# Designing a nanobody against a DUF222 domain-containing protein

The target is a DUF222 domain-containing protein from Acidimicrobiales.

Target sequence: MLSFERRMATAMIGTDDEQVRRDVVAFVDGSLAAMPEVLRFGIASIGIGADAWDRARHLGRPGEAEATLAWIEDHPIGLVRQWARAIRSLVLFAENEMLEASAASSLG

Starting nanobody, numbered sequentially along the chain: EVQLVESGGGLVQAGGSLRLSCAASGSIDPSFYVGWYRQAPGKQRVVVASIIPFGFILYSNSVKGRFTISRDNAKNTVYLQMNSLKPEDTAVYYCWLMPSPYLNYWGQGTQVTVSS

All structures and outcomes here are computed predictions of the interface, not laboratory measurements.

## The CDR2 aromatics and neighbouring loops

Q: What does F54I+F56W do to the starting design?

A: Predicted binding is much weaker. The binder's Phe54 lies against target Leu39, Ile43, Ile46, Gln82, Trp83 and Ala86, a largely hydrophobic pocket. Ile54 keeps only Leu39 and Ala86 and adds Met35, while Trp56 trades Leu39 for Ala34 and Pro36. An underfilled pocket is a plausible cause, though either mutation could contribute.

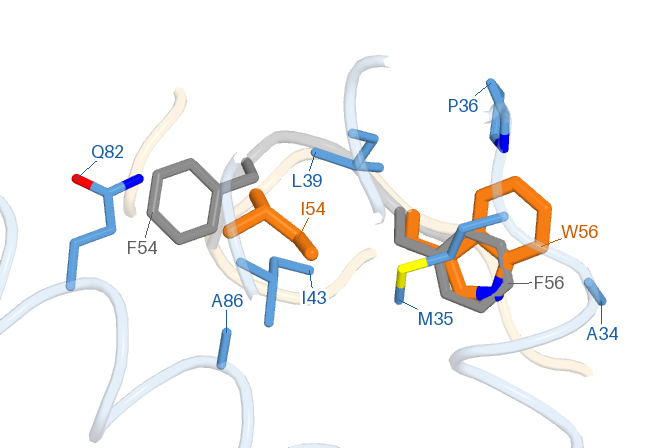
F54I+F56W near target Met35, Leu39 and Ala86, with old side chains gray, new ones orange and target residues blue. These views use one predicted model apiece and draw its polar contacts as dashes; a bond that most other predictions lack is treated as absent in the text.

Q: How does F32Y+F54L fare?

A: It is a poorer predicted binder. CDR1 position 32 only grazes target Arg85 with either ring. Leu54 holds target Leu39, Ile43 and Gln82 but loses Ile46, Trp83 and Ala86, suggesting that greasiness cannot replace a broad, flat ring.

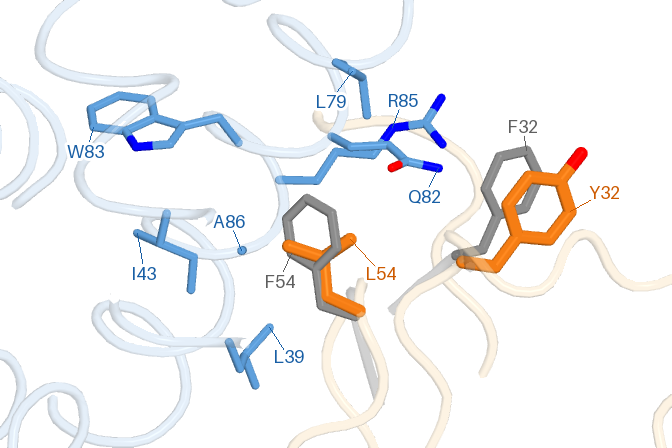
F32Y+F54L with target Leu39, Ile43, Trp83 and Arg85.

Q: What about S50F+S100R, in CDR2 and CDR3?

A: The pair is expected to reduce affinity sharply. The small serines at 50 and 100 brush target Phe93 and Arg85, respectively, and the variant has no reliable docked position. Crowding at 50 or charge repulsion at 100 might be responsible.

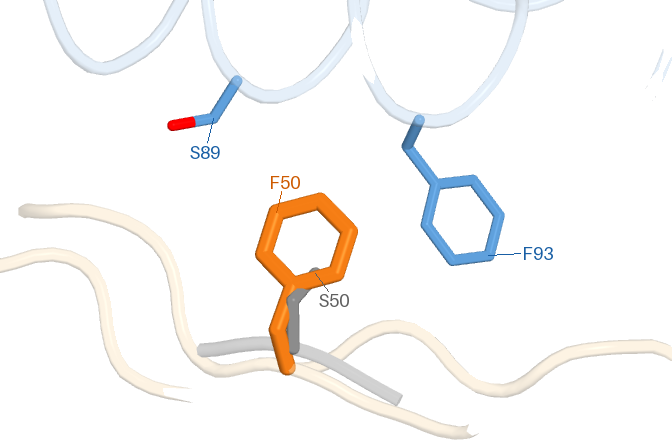
S50F beside target Ser89 and Phe93.

Q: What follows from S31A+P101Y?

A: Predicted affinity is lower. Lacking a hydroxyl, the binder's Ala31 rests on target Gln82 without serine's hydrogen bond. In CDR3, Tyr101 meets the same target Glu73 and Arg88 as proline, so its bulk finds no new partner.

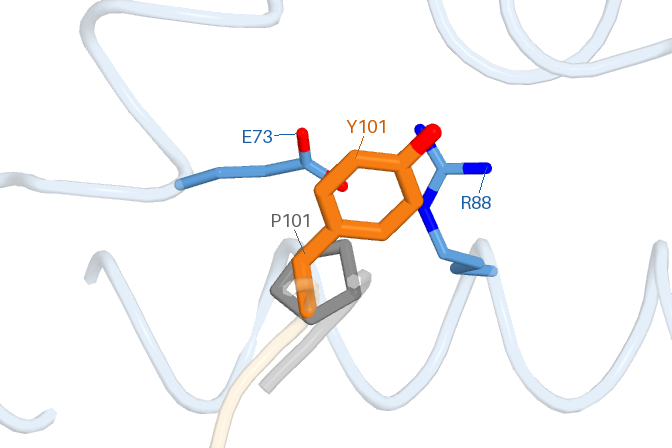
P101Y beside target Glu73 and Arg88.

Q: And P30D+F56Y?

A: This is a better predicted binder, and it becomes the current lead. Tyr56 preserves the ring's contacts with target Met35 and Leu39. Asp30 in CDR1 just reaches target Gln82, where proline had no lasting contact, while the binder's Ser31 loses its hydrogen bond to that residue. These contacts do not explain the gain.

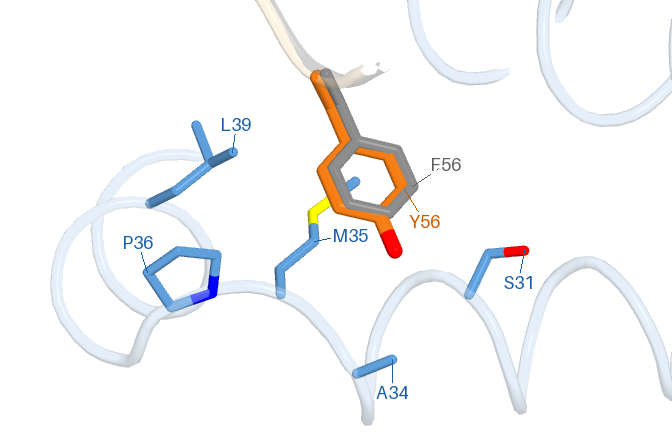
F56Y near target Met35, Pro36 and Leu39.

## CDR1, CDR2 and their surroundings

Q: With Asp30 and Tyr56 in place, what does S50I+P53Y do?

A: It is predicted to weaken binding greatly, and no dependable pose emerges. The binder's Pro53 sits against target Arg85 and Ala86, and Ser50 skims Phe93. Both replacements are larger and may not fit, and removing proline could also loosen CDR2.

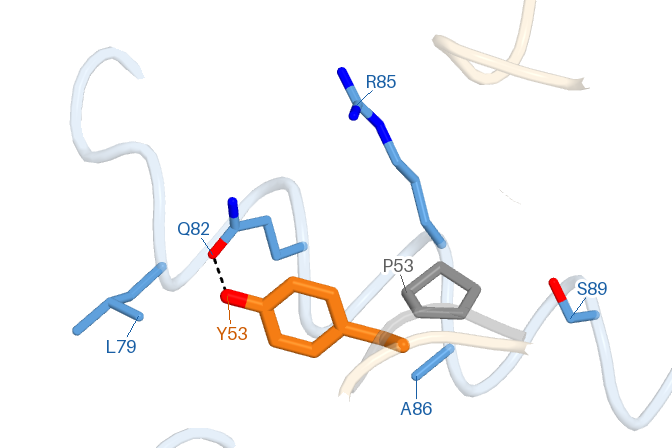
P53Y near target Gln82, Arg85 and Ala86.

Q: What is the effect of Y33N+F54H?

A: Predicted affinity is far lower. In CDR1, Asn33 hydrogen-bonds to target Ser89 but gives up tyrosine's packing against Ser89 and Leu92. His54 retains only target Leu39, probably because a smaller, polar ring suits the hydrophobic pocket poorly.

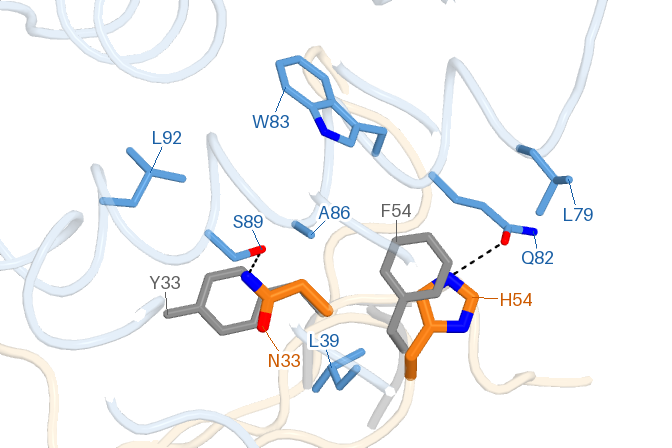
Y33N+F54H with target Leu39, Trp83, Ser89 and Leu92.

Q: How does V34L+N104S, in CDR1 and CDR3, compare?

A: Predicted binding is stronger, making this the current lead. Neither position steadily touches the target, before or after. Elsewhere, binder Phe32, Tyr37 and Lys43 settle against target Arg85, Asn96 and Leu107, respectively, while binder Pro99 loses a backbone hydrogen bond to Arg85. The effect may be indirect, through the nanobody's own shape.

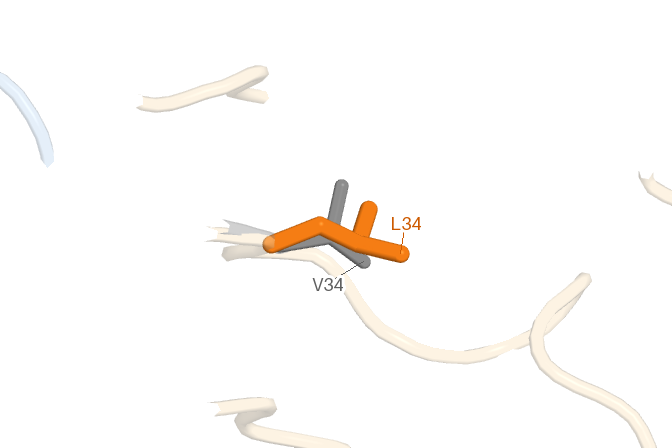
V34L, with no target residue near enough to draw.

Q: Building on Leu34 and Ser104, what does Y56Q+L58I give?

A: It gives a much poorer predicted binder. Gln56 keeps target Met35 but loses Leu39, whereas Ile58 meets target Leu90 and Phe93 just as leucine does. The framework's Ser62 also loses its hydrogen bond to target Glu100. A flexible amide probably covers the hydrophobic patch less well than a ring, though the mutations are not tested separately.

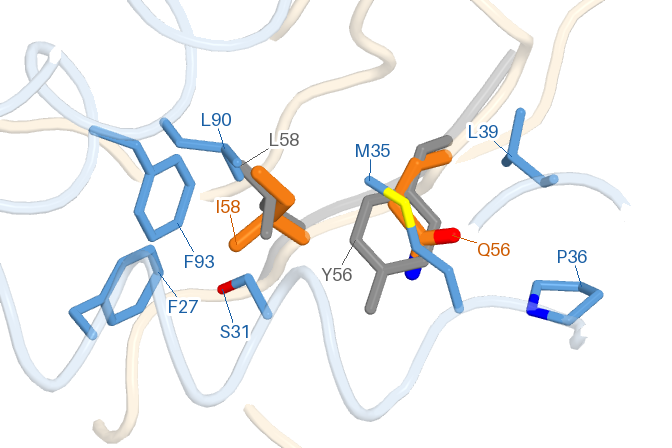
Y56Q+L58I with target Met35, Leu39, Leu90 and Phe93.

Q: What happens with D30E+Y33R?

A: Predicted binding is far weaker, with no trustworthy placement on the target. In the current lead, Asp30 grazes target Arg85 and Tyr33 lies on Ser89 and Leu92. Arg33 would replace that ring with a positive charge near target Arg85 and Arg88, a possible source of repulsion.

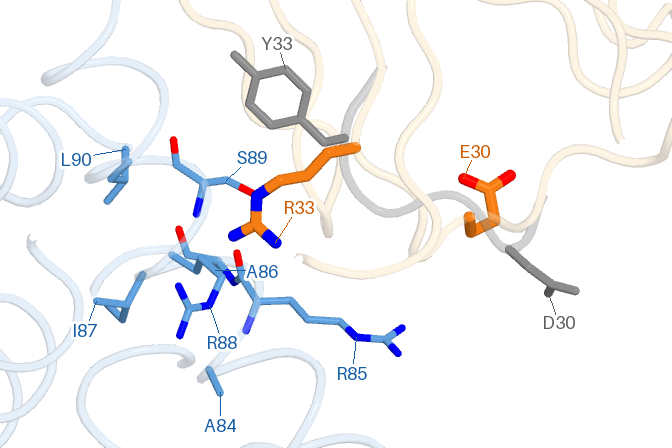
D30E+Y33R laid onto the earlier design's pose, near target Arg85, Arg88 and Ser89.

Q: What do F32L+Y59F bring?

A: Together they are expected to reduce affinity substantially. Leu32 keeps target Arg85 and adds Arg88 and a backbone hydrogen bond to Ser89, while position 59 in CDR2 still only brushes target Phe93. However, the framework's Asn61 and Ser62 lose hydrogen bonds to target Glu97 and Glu100. Local gains may come at a cost elsewhere.

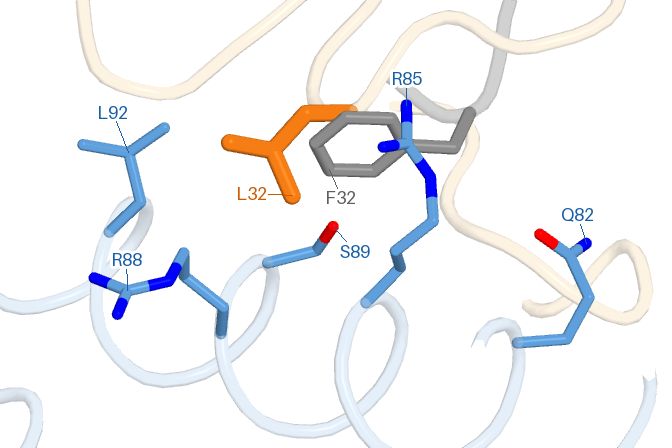
F32L among target Arg85, Arg88 and Ser89.

Q: How does the nanobody respond to Y33H+F54Y?

A: Its predicted affinity is much lower. His33 hydrogen-bonds to target Ser89 but loses Leu92. Tyr54 keeps most of phenylalanine's partners but loses target Trp83, perhaps because its hydroxyl is awkward to bury. Binder Phe32 also slips off target Arg85.

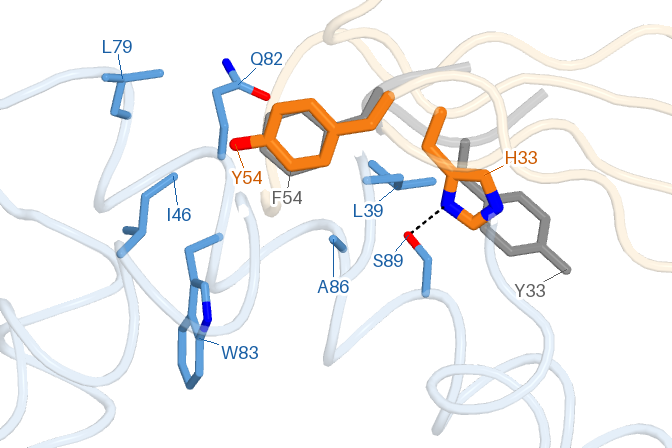
Y33H+F54Y with target Leu39, Trp83, Ala86 and Ser89.

## The CDR2 turn and CDR3

Q: What does S50G+P53L change?

A: It is predicted to weaken binding severely, leaving the pose uncertain. In the current lead, Ser50 rests on target Phe93 and Pro53 on Arg85 and Ala86. Both mutations give the backbone more freedom, which could disturb the loop carrying Phe54.

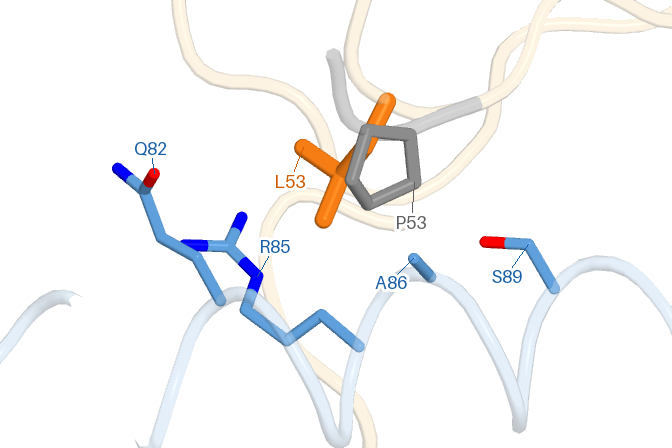
P53L near target Arg85, Ala86 and Ser89.

Q: And G55D+L103N, in CDR2 and CDR3?

A: The pair is expected to enhance affinity and is kept in the current lead. Neither site makes steady target contact in either form. The framework's Arg45 gains a backbone hydrogen bond to target Asn96, while binder Tyr33 and Lys43 lose target Leu92 and Leu107, respectively. The contacts offer no clear reason for the improvement.

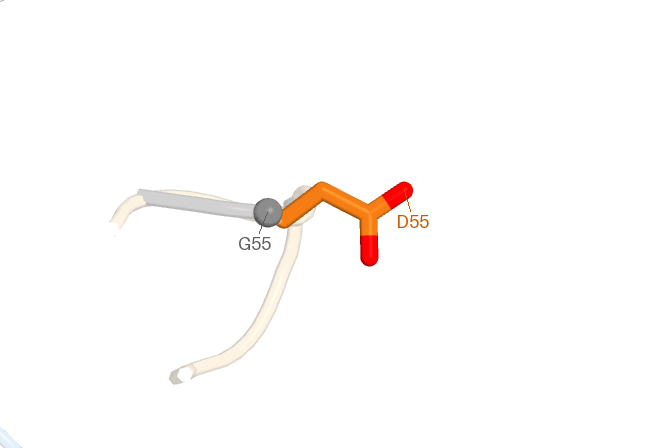
G55D, with no target residue within drawing range.

Q: With Asp55 and Asn103 on board, how does F54P+Y56I do?

A: Predicted binding is much weaker, and the complex has no convincing arrangement. The step removes the Phe54 ring from the target's pocket and the Tyr56 ring from target Met35 and Leu39. The smaller replacements probably cannot cover that surface, and proline may also bend the loop.

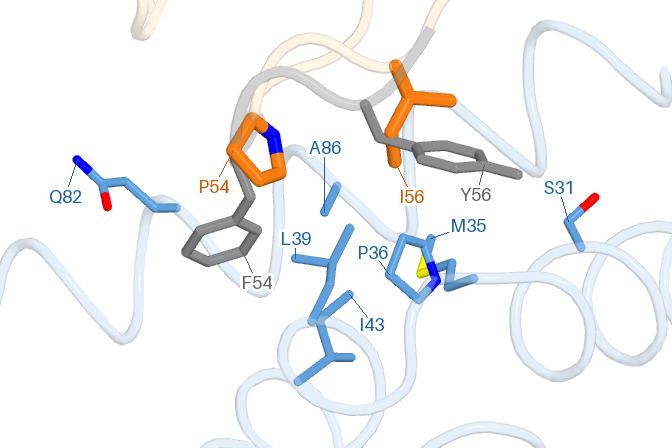
F54P+Y56I with target Met35, Leu39, Ile43 and Ala86.

Q: What comes of P53D+P101F?

A: It is a far poorer predicted binder. Asp53 keeps proline's partners and adds a salt bridge to target Arg85 and a hydrogen bond to Gln82. Phe101 extends from target Glu73 to Ala84, Arg85 and Arg88, while binder Met98 loses target Leu92. The richer contacts do not explain the result, but losing two prolines may cost loop rigidity.

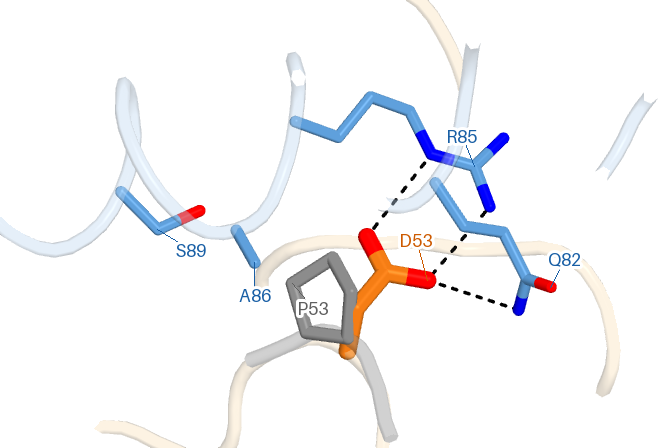
P53D near target Gln82, Arg85 and Ala86.

Q: What does S50G+Y56F do?

A: Predicted affinity is far lower, and no reliable pose is found. Glycine removes the side chain touching target Phe93, and Phe56 drops a hydroxyl from the ring on target Met35 and Leu39. Since Phe56 docks in the starting design, Gly50 is the likelier culprit, though it is never tested alone.

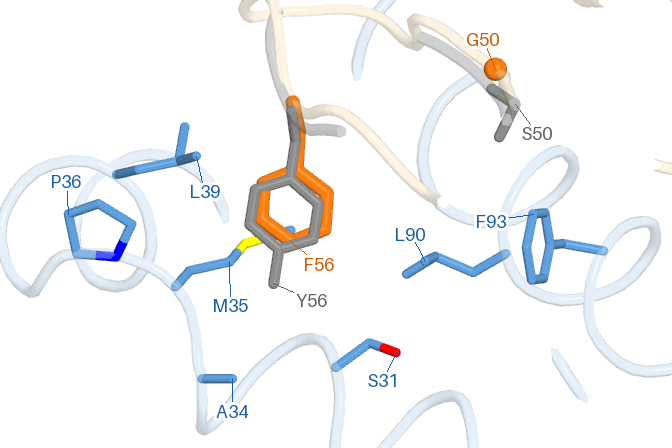
S50G+Y56F with target Met35, Leu39 and Phe93.

## The whole interface

The best design carries P30D+V34L+G55D+F56Y+L103N+N104S. It is a far better predicted binder than the start, with a confidently modelled interface.

Final sequence: EVQLVESGGGLVQAGGSLRLSCAASGSIDDSFYLGWYRQAPGKQRVVVASIIPFDYILYSNSVKGRFTISRDNAKNTVYLQMNSLKPEDTAVYYCWLMPSPYNSYWGQGTQVTVSS

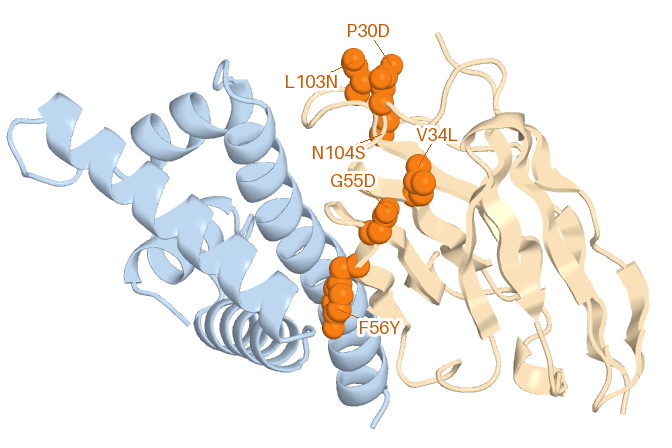
The final complex, with the target pale blue, the binder pale orange and side chains that differ from the start as orange spheres.

The predictions favor a hydrophobic CDR2 set against the target's helices. Phenylalanine at binder position 54 fills the pocket of target Leu39, Ile43, Gln82, Trp83 and Ala86, and a tyrosine or phenylalanine ring at 56 covers Met35 and Leu39. Binder Ile52 and Leu58 lie along target Ser89, Leu90 and Phe93, with small Ser50 beside Phe93 and compact Pro53 on Arg85 and Ala86.

Around this core, the favored design keeps the Phe32 and Tyr33 rings on target Arg85 and Ser89. Its framework residues Tyr37 and Arg45 through Val47 meet target Phe93, Asn96 and Glu100. In CDR3, Met98 and Pro101 touch target Leu92 and Glu73, and Tyr102 hydrogen-bonds to Asp74.

Because mutations come in pairs, individual blame is uncertain. Still, the predictions argue against replacing binder Phe54, Tyr33, Ser50, Pro53 or Pro101, or trading ring packing for a polar contact. They favor leaving the core intact and adjusting its edges and the residues that do not touch the target.